Interviewer: The target is a ubiquitin-like domain-containing protein from Sphaeropleales, possibly just one domain of it.

Target sequence: MIQLRLRHPNGDIGPFEVVESLTISQVKEVTFSQWPTEGPLSKENPTSASELRILCAGKFLENGKQLKDYRKEMGDPDAGAVVTMHVLVRPAAAGKAAAKDADDAAKQKSGCGCVIC

Starting nanobody, numbered sequentially along the chain: EVQLVESGGGLVQAGGSLRLSCAASGRTSTILYIGWFRQAPGKERTFVARIMWRRDVTYYADSVKGRFTISRDNAKNTVYLQMNSLKPEDTAIYYCAAQLPSNPGDEYAYWGQGTQVTVSS

A model of the two together, with the target as the first chain:
Amino acid sequence: MIQLRLRHPNGDIGPFEVVESLTISQVKEVTFSQWPTEGPLSKENPTSASELRILCAGKFLENGKQLKDYRKEMGDPDAGAVVTMHVLVRPAAAGKAAAKDADDAAKQKSGCGCVIC
Amino acid sequence: EVQLVESGGGLVQAGGSLRLSCAASGRTSTILYIGWFRQAPGKERTFVARIMWRRDVTYYADSVKGRFTISRDNAKNTVYLQMNSLKPEDTAIYYCAAQLPSNPGDEYAYWGQGTQVTVSS
Repeated sequence: MIQLRLRHPNGDIGPFEVVESLTISQVKEVTFSQWPTEGPLSKENPTSASELRILCAGKFLENGKQLKDYRKEMGDPDAGAVVTMHVLVRPAAAGKAAAKDADDAAKQKSGCGCVIC
Repeated sequence: EVQLVESGGGLVQAGGSLRLSCAASGRTSTILYIGWFRQAPGKERTFVARIMWRRDVTYYADSVKGRFTISRDNAKNTVYLQMNSLKPEDTAIYYCAAQLPSNPGDEYAYWGQGTQVTVSS
């Protein structure tokens, strides 16, 4: 078990207790579920969990992977440690002709610019 | 920490409708999903539907898509399963369950006692 904190430019979400066997898709679901309805973060309200992108140590995390697959990026945390990652909401209109929600799908479709890992 | 109580089960004719309720109490703010599961006699418990506690995100088993609708009323801390076009194969004990962010994958930590649904032909 670790404590996960998601940092956004407009504020933090969490920390919340998670098991390391969660997939990144599930982490996005938890983060989306806990997204504030008021305050600065509510101005960036995602419409689905798939609009979220999670970064740790400068690396976009892949939906199909588990948190435990990124222990090196998390700094090999002890049980109960607070791990801080970054979260972004994918802008609906930001430079993509076909806005897709999956990081792996976006990586496969986009061969130029910022590719999601 | 989370308590769940199902209600609304009963006997109904094929083609009929029933609405199940799942009342949640305790530390309900920690819930990620409320799910409905069912267990027919002599069979394993199977997933029916789930709804995110704080968002309008729903998932359905293929066998119930288009017939069942899951919904919630957070003011009443209650999740509903509207079951339409019922078939004899829908006969089962129906359970509601709560999944927290600390639960892996498809695991649910808190379970109700179940409510019997019997669909006669």

Designer: All structures and outcomes here are computed rather than measured, with each mutation's effect inferred from a model of the complex.

Interviewer: The first step puts lysine in place of the binder's Ser102. What happens?

Designer: Predicted binding is essentially unchanged. Both side chains rest against the target's Met1, so the added length and charge appear to offer nothing at this CDR3 position. Serine stays in the parent sequence.

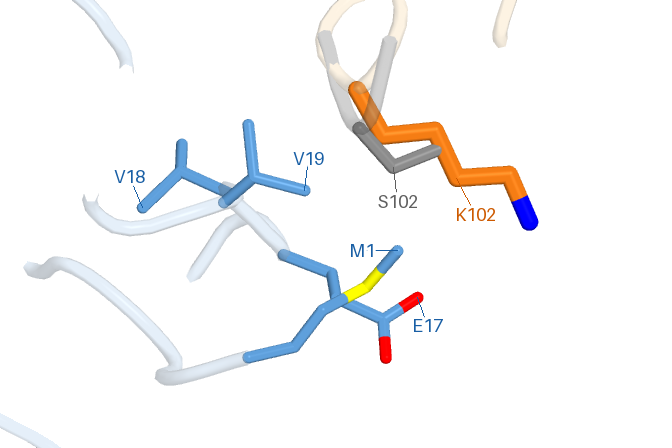
Lysine in place of Ser102 near the target's Met1 and Val19, with the old side chain gray, the new one orange and target residues blue. Throughout, dashed lines are the polar contacts of just the one model drawn; some don't hold up in repeat predictions, and the text doesn't count them.

Interviewer: What about proline in place of Leu32, in CDR1?

Designer: It is predicted to bind more weakly. Leucine makes a nonpolar contact with the target's Val30, whereas with proline the model cannot place the binder reliably. Proline's shorter reach and constrained backbone may both contribute. We keep leucine.

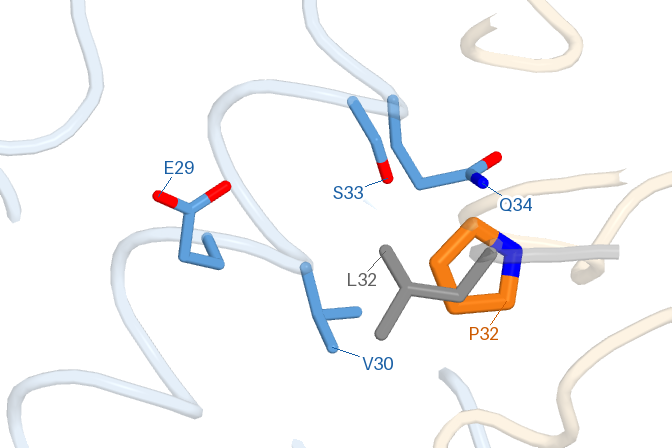
Proline in place of Leu32, with the target's Glu29, Val30 and Ser33.

Interviewer: And asparagine in place of Arg55, in CDR2?

Designer: That comes out far behind in the prediction, with no dependable binding arrangement. Arginine lies against the target's Phe32 and hydrogen-bonds to that residue's backbone and to Asn45. Asparagine can donate hydrogen bonds too, but is probably too short to reach these partners. Arginine remains.

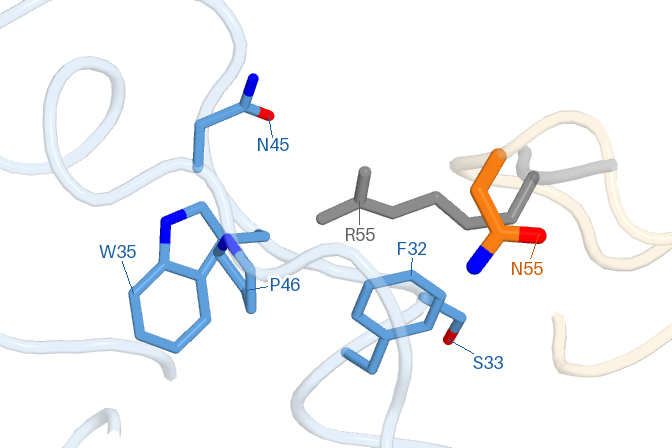
Asparagine in place of Arg55, with the target's Phe32, Asn45 and Pro46.

Interviewer: How does leucine in place of Pro101 fare, in CDR3?

Designer: It is predicted to bind much more tightly. Proline touches the target's Val30, while leucine reaches both Val30 and Gln34, suggesting that a longer nonpolar side chain covers this helix better.

The binder also gains contacts elsewhere. Its Arg55 now meets the target's Ser33 and hydrogen-bonds to the backbone of the target's Pro46, and its Ser102 forms a backbone-to-backbone hydrogen bond with the target's Val19. Leu101 joins the parent sequence.

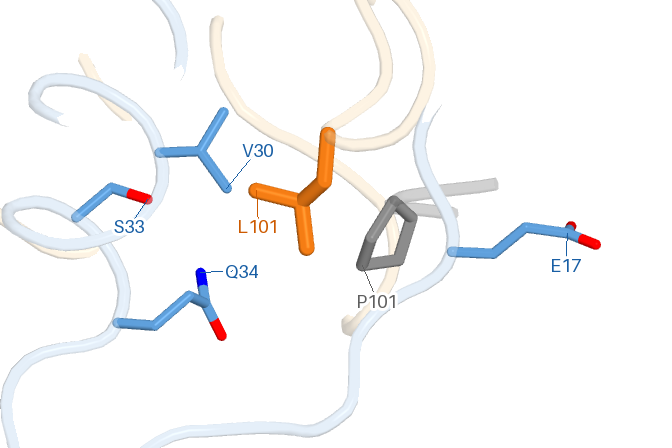
Leucine in place of Pro101, with the target's Val30, Ser33 and Gln34.

Interviewer: On that parent sequence, what does tyrosine in place of Arg55 do?

Designer: Predicted binding is far weaker, and the binder's position becomes uncertain. An aromatic ring might suit the target's Phe32, but a single hydroxyl is unlikely to reproduce arginine's hydrogen bonds to the target's Asn45 and the backbones of Phe32 and Pro46. We retain arginine.

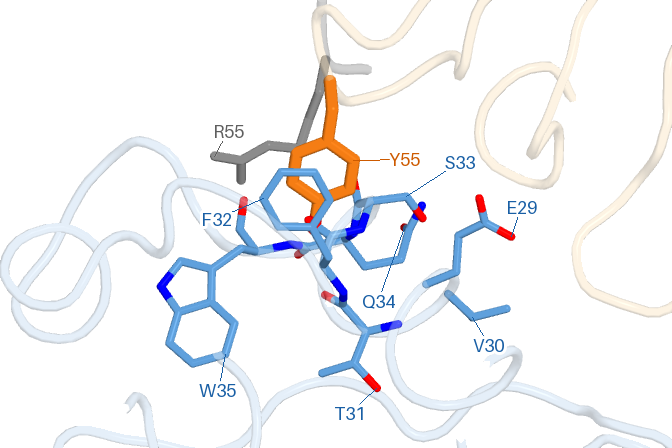
Tyrosine in place of Arg55, laid onto the earlier design's pose, with the target's Phe32, Ser33 and Trp35.

Interviewer: And isoleucine in place of Arg55?

Designer: It also falls far behind in the prediction, without a convincing complex. Isoleucine offers nonpolar surface but no side-chain hydrogen bonds. With asparagine and tyrosine, this suggests that the site needs arginine's combination of reach and hydrogen-bond donors. The parent sequence stands.

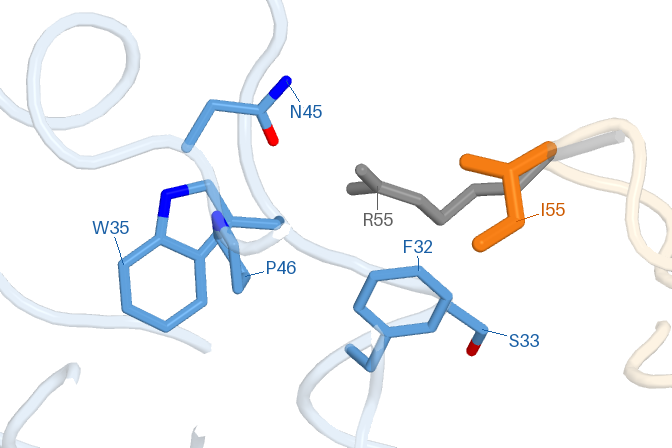
Isoleucine in place of Arg55, laid onto the earlier design's pose, with the target's Phe32, Asn45 and Pro46.

Interviewer: The next step combines leucine in place of Tyr33, leucine in place of Val57 and aspartate in place of Asn103. What is the result?

Designer: The combination is predicted to bind far more weakly and has no well-defined placement. In the parent sequence, Tyr33 touches and hydrogen-bonds to the target's Glu29, Val57 sits against the target's Phe32, and Asn103 against its Val19. The mutations remove a hydroxyl, enlarge a packing residue and bring charge beside a nonpolar one. Any of these could be responsible, and none is kept.

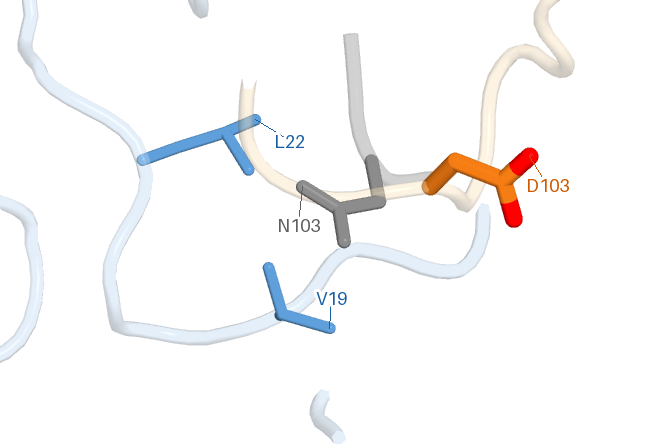
Aspartate in place of Asn103, laid onto the earlier design's pose, with the target's Val19 and Leu22.

Interviewer: What about leucine in place of Arg50, in CDR2?

Designer: Predicted binding is much weaker, and the model no longer settles on an arrangement. Arg50 has no consistent contact with the target, so the contacts don't explain this. Arginine stays.

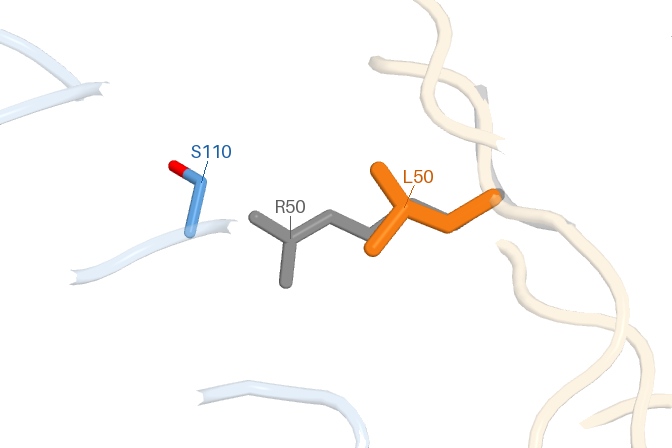
Leucine in place of Arg50, laid onto the earlier design's pose, with the target's Ser110.

Interviewer: And glutamine in place of Arg50?

Designer: It comes out behind in the prediction. Neither residue holds a lasting contact with the target, yet the binder shifts position. Arginine may help indirectly, perhaps by supporting the binder's loops, so we keep the parent sequence.

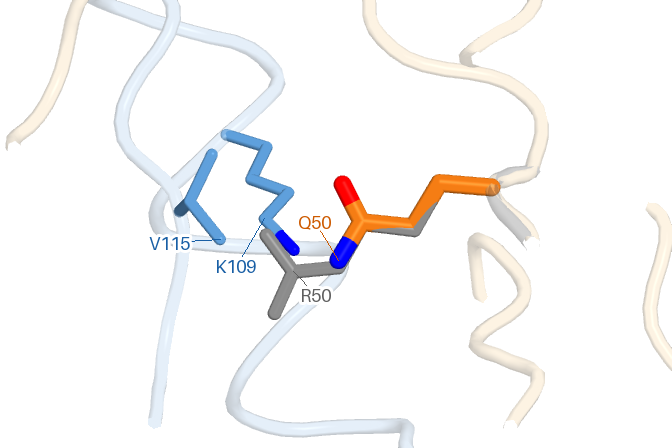
Glutamine in place of Arg50, with the old binder laid onto the new pose and the target's Lys109 and Val115.

Interviewer: What happens with glutamate in place of Pro104, in CDR3?

Designer: It is predicted to bind more weakly. Proline nestles against the target's Leu22, Gln26 and Val30. Glutamate instead touches the target's Val19 and hydrogen-bonds to its Ser21.

Meanwhile, the binder's Ser102 and Asn103 lose their contacts with the target's Val19, and the binder's Met52 loses one with the target's Glu29. A long, charged side chain seems to unsettle this largely nonpolar patch, costing more than its new bond returns. It is not carried forward.

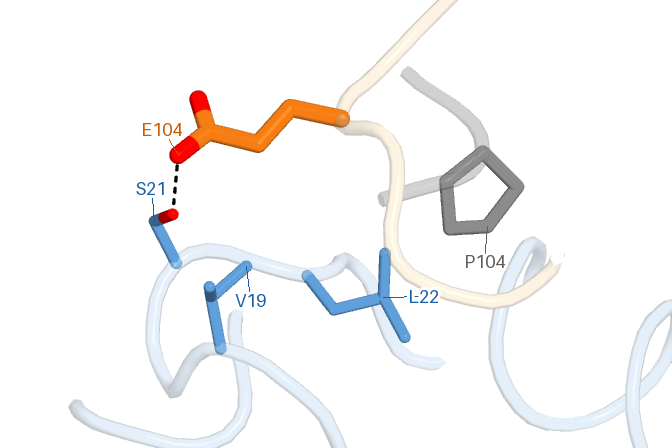
Glutamate in place of Pro104, with the old binder laid onto the new pose and the target's Val19, Ser21 and Leu22.

Interviewer: How about phenylalanine in place of Tyr33, in CDR1?

Designer: Predicted binding is weaker. The ring still lies against the target's Glu29, but the hydrogen bond disappears, and the binder's Pro104 loses touch with the target's Val30. Since the two side chains differ only by a hydroxyl, that group appears to matter. Tyrosine stays.

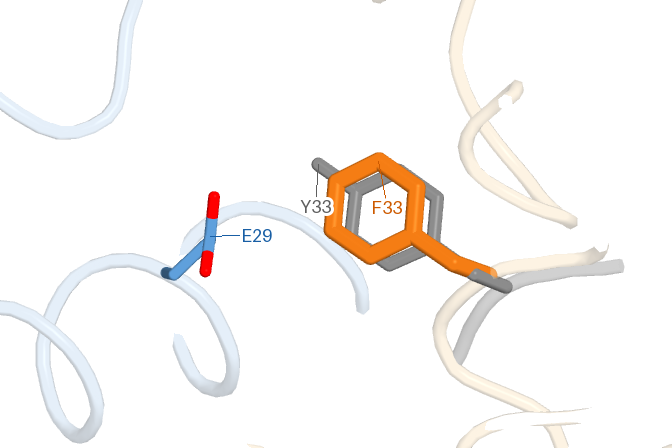
Phenylalanine in place of Tyr33, with the target's Glu29.

Interviewer: Now take tyrosine in place of Leu32, asparagine in place of Arg54 and tryptophan in place of Ser102 together. How do they do?

Designer: They come out far behind in the prediction, with no trustworthy placement. In the parent sequence, Leu32 meets the target's Val30, Arg54 touches and hydrogen-bonds to the target's Gln34, and Ser102 contacts the target's Met1 and the backbone of Val19. The bulky rings might crowd the interface, or asparagine might fall short of its partner. This step cannot separate those possibilities, and all three mutations are dropped.

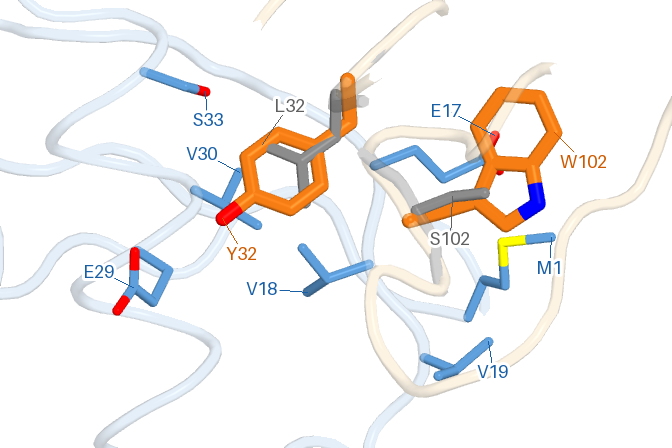
Tryptophan in place of Ser102 and tyrosine in place of Leu32, with the target's Met1, Val19 and Val30.

Interviewer: What does alanine in place of Pro104 do?

Designer: It is predicted to bind more tightly. Alanine only grazes the target's Leu22, Gln26 and Val30, where proline sits firmly, so additional contact does not explain the gain. A smaller side chain or freer backbone may let CDR3 settle more comfortably. Ala104 enters the parent sequence.

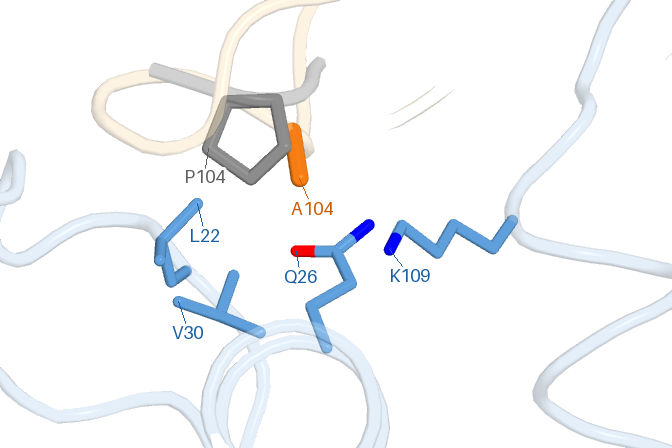
Alanine in place of Pro104, with the target's Leu22, Gln26 and Val30.

Interviewer: And aspartate in place of Leu32?

Designer: Predicted binding is far weaker, and the model finds no reliable fit. Leucine's contact with the target's Val30 is hydrophobic, while aspartate would bring a negative charge there, near the target's Glu29. Along with the proline result, this points to a need for a nonpolar side chain with enough reach. Leucine remains.

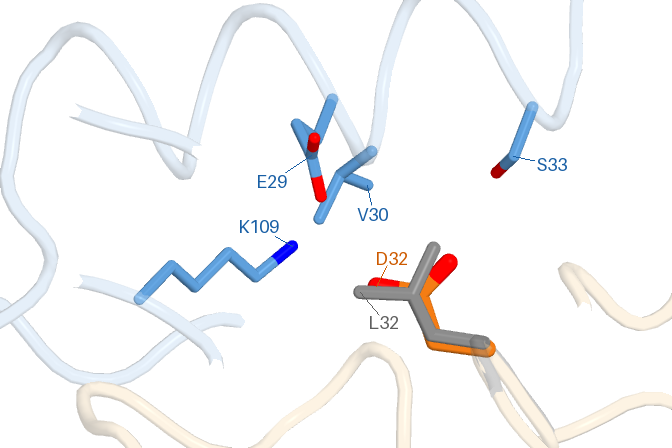
Aspartate in place of Leu32, laid onto the earlier design's pose, with the target's Glu29, Val30 and Ser33.

Interviewer: What about threonine in place of Ala104?

Designer: It is predicted to bind much more weakly. Instead of alanine's light touch on the target's Leu22, Gln26 and Val30, threonine presses against its Val19, Ser21 and Leu22. The binder's Val57 loses the target's Phe32, and the binder's Ser102 loses the target's Met1.

Like glutamate, threonine is larger and more polar than alanine and ends up beside the target's Ser21, apparently at the expense of other contacts. We keep alanine.

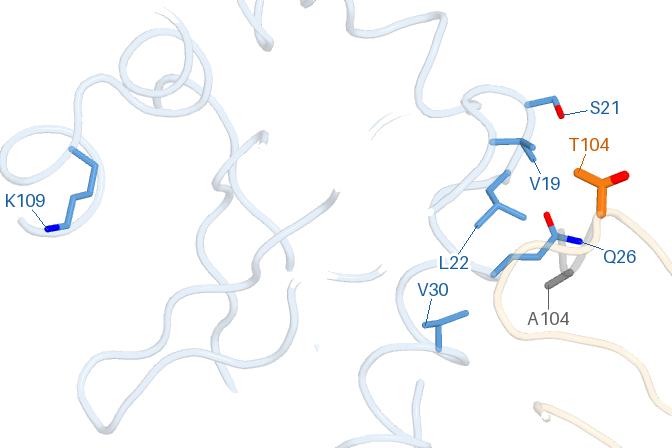
Threonine in place of Ala104, with the target's Val19, Ser21 and Leu22.

Interviewer: And threonine in place of Arg50?

Designer: That lands far behind in the prediction. Threonine picks up a contact with the target's Lys109, where arginine has no regular partner, but the binder also moves. Leucine, glutamine and threonine all lose arginine's length and charge, and all fare worse. That suggests an indirect role, though the contacts don't reveal it. Arginine is retained.

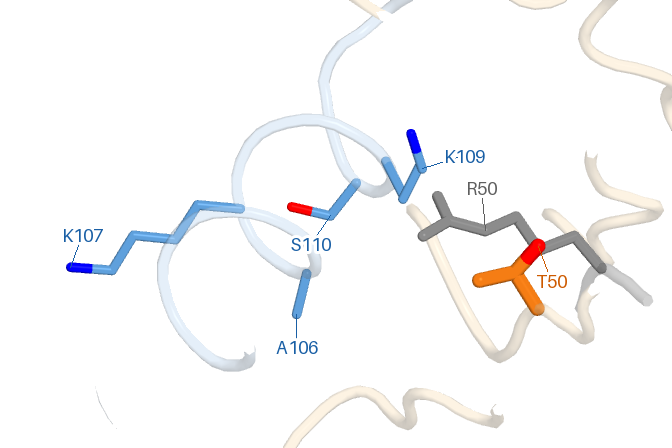
Threonine in place of Arg50, with the target's Lys107, Lys109 and Ser110.

Interviewer: What comes of serine in place of Thr30, leucine in place of Gln99 and aspartate in place of Glu107, all in the binder?

Designer: Together they come out ahead in the prediction. Position 30 lies in CDR1 and the others in CDR3, and none contacts the target consistently before or after. The contacts therefore leave the gain unexplained. A change in loop shape is possible, but no single mutation can be credited. All three join the parent sequence.

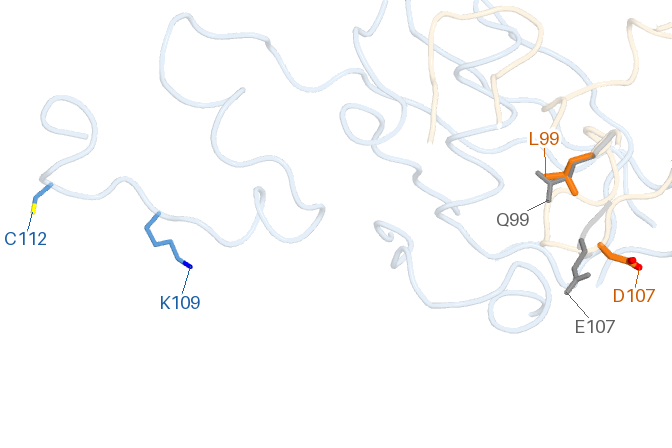
Leucine in place of Gln99 and aspartate in place of Glu107, with the target's Lys109 and Cys112.

Interviewer: And methionine in place of Arg55, with isoleucine in place of Asn103 and valine in place of Gly105?

Designer: Predicted binding is far weaker, with the binder's placement unresolved. Methionine cannot reproduce arginine's hydrogen bonds around the target's Phe32, Asn45 and Pro46. The other mutations add branched side chains where Asn103 meets the target's Val19 and Gly105 skims its Leu22 and Gln26. Earlier steps make losing Arg55 a likely cause, but the others may contribute. None is kept.

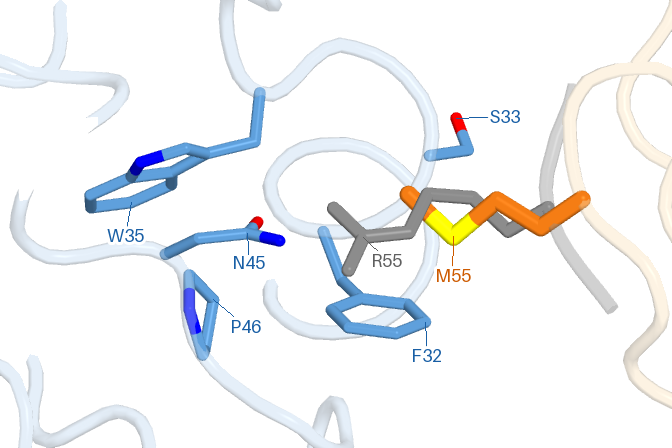
Methionine in place of Arg55, laid onto the earlier design's pose, with the target's Phe32, Asn45 and Pro46.

Interviewer: Which design is best overall?

Designer: The one carrying Ser30, Leu99, Leu101, Ala104 and Asp107. It is predicted to bind much more tightly than the starting nanobody, and its interface is modelled with confidence.

Its sequence is: EVQLVESGGGLVQAGGSLRLSCAASGRTSSILYIGWFRQAPGKERTFVARIMWRRDVTYYADSVKGRFTISRDNAKNTVYLQMNSLKPEDTAIYYCAALLLSNAGDDYAYWGQGTQVTVSS

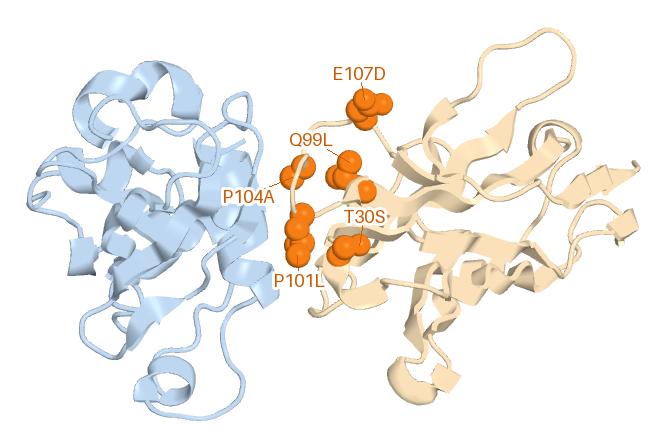
The whole final complex, with the target pale blue, the binder pale orange and side chains that differ from the start as orange spheres.

Interviewer: What does this target want from a binder?

Designer: The predictions favor nonpolar cover for the target's helix around Val30, supplied by leucines at binder positions 32 and 101. The binder's Met52 and Val57 add packing against the target's Phe32, although neither is tested alone.

They also favor well-placed hydrogen bonds. The binder's Arg55 reaches the target's Asn45 and the backbones of Phe32 and Pro46, and the hydroxyl of its Tyr33 serves the target's Glu29. The modelled interface also pairs the binder's Arg54 with the target's Gln34, and the binder's Ser102 backbone and Asn103 with the target's Val19. Binder position 104 does best with a small alanine.

The predictions disfavor replacing either Arg55 or Arg50, even though Arg50 lacks a consistent target contact. They also argue against proline or negative charge at binder position 32, removing the hydroxyl at 33, and larger polar side chains at 104.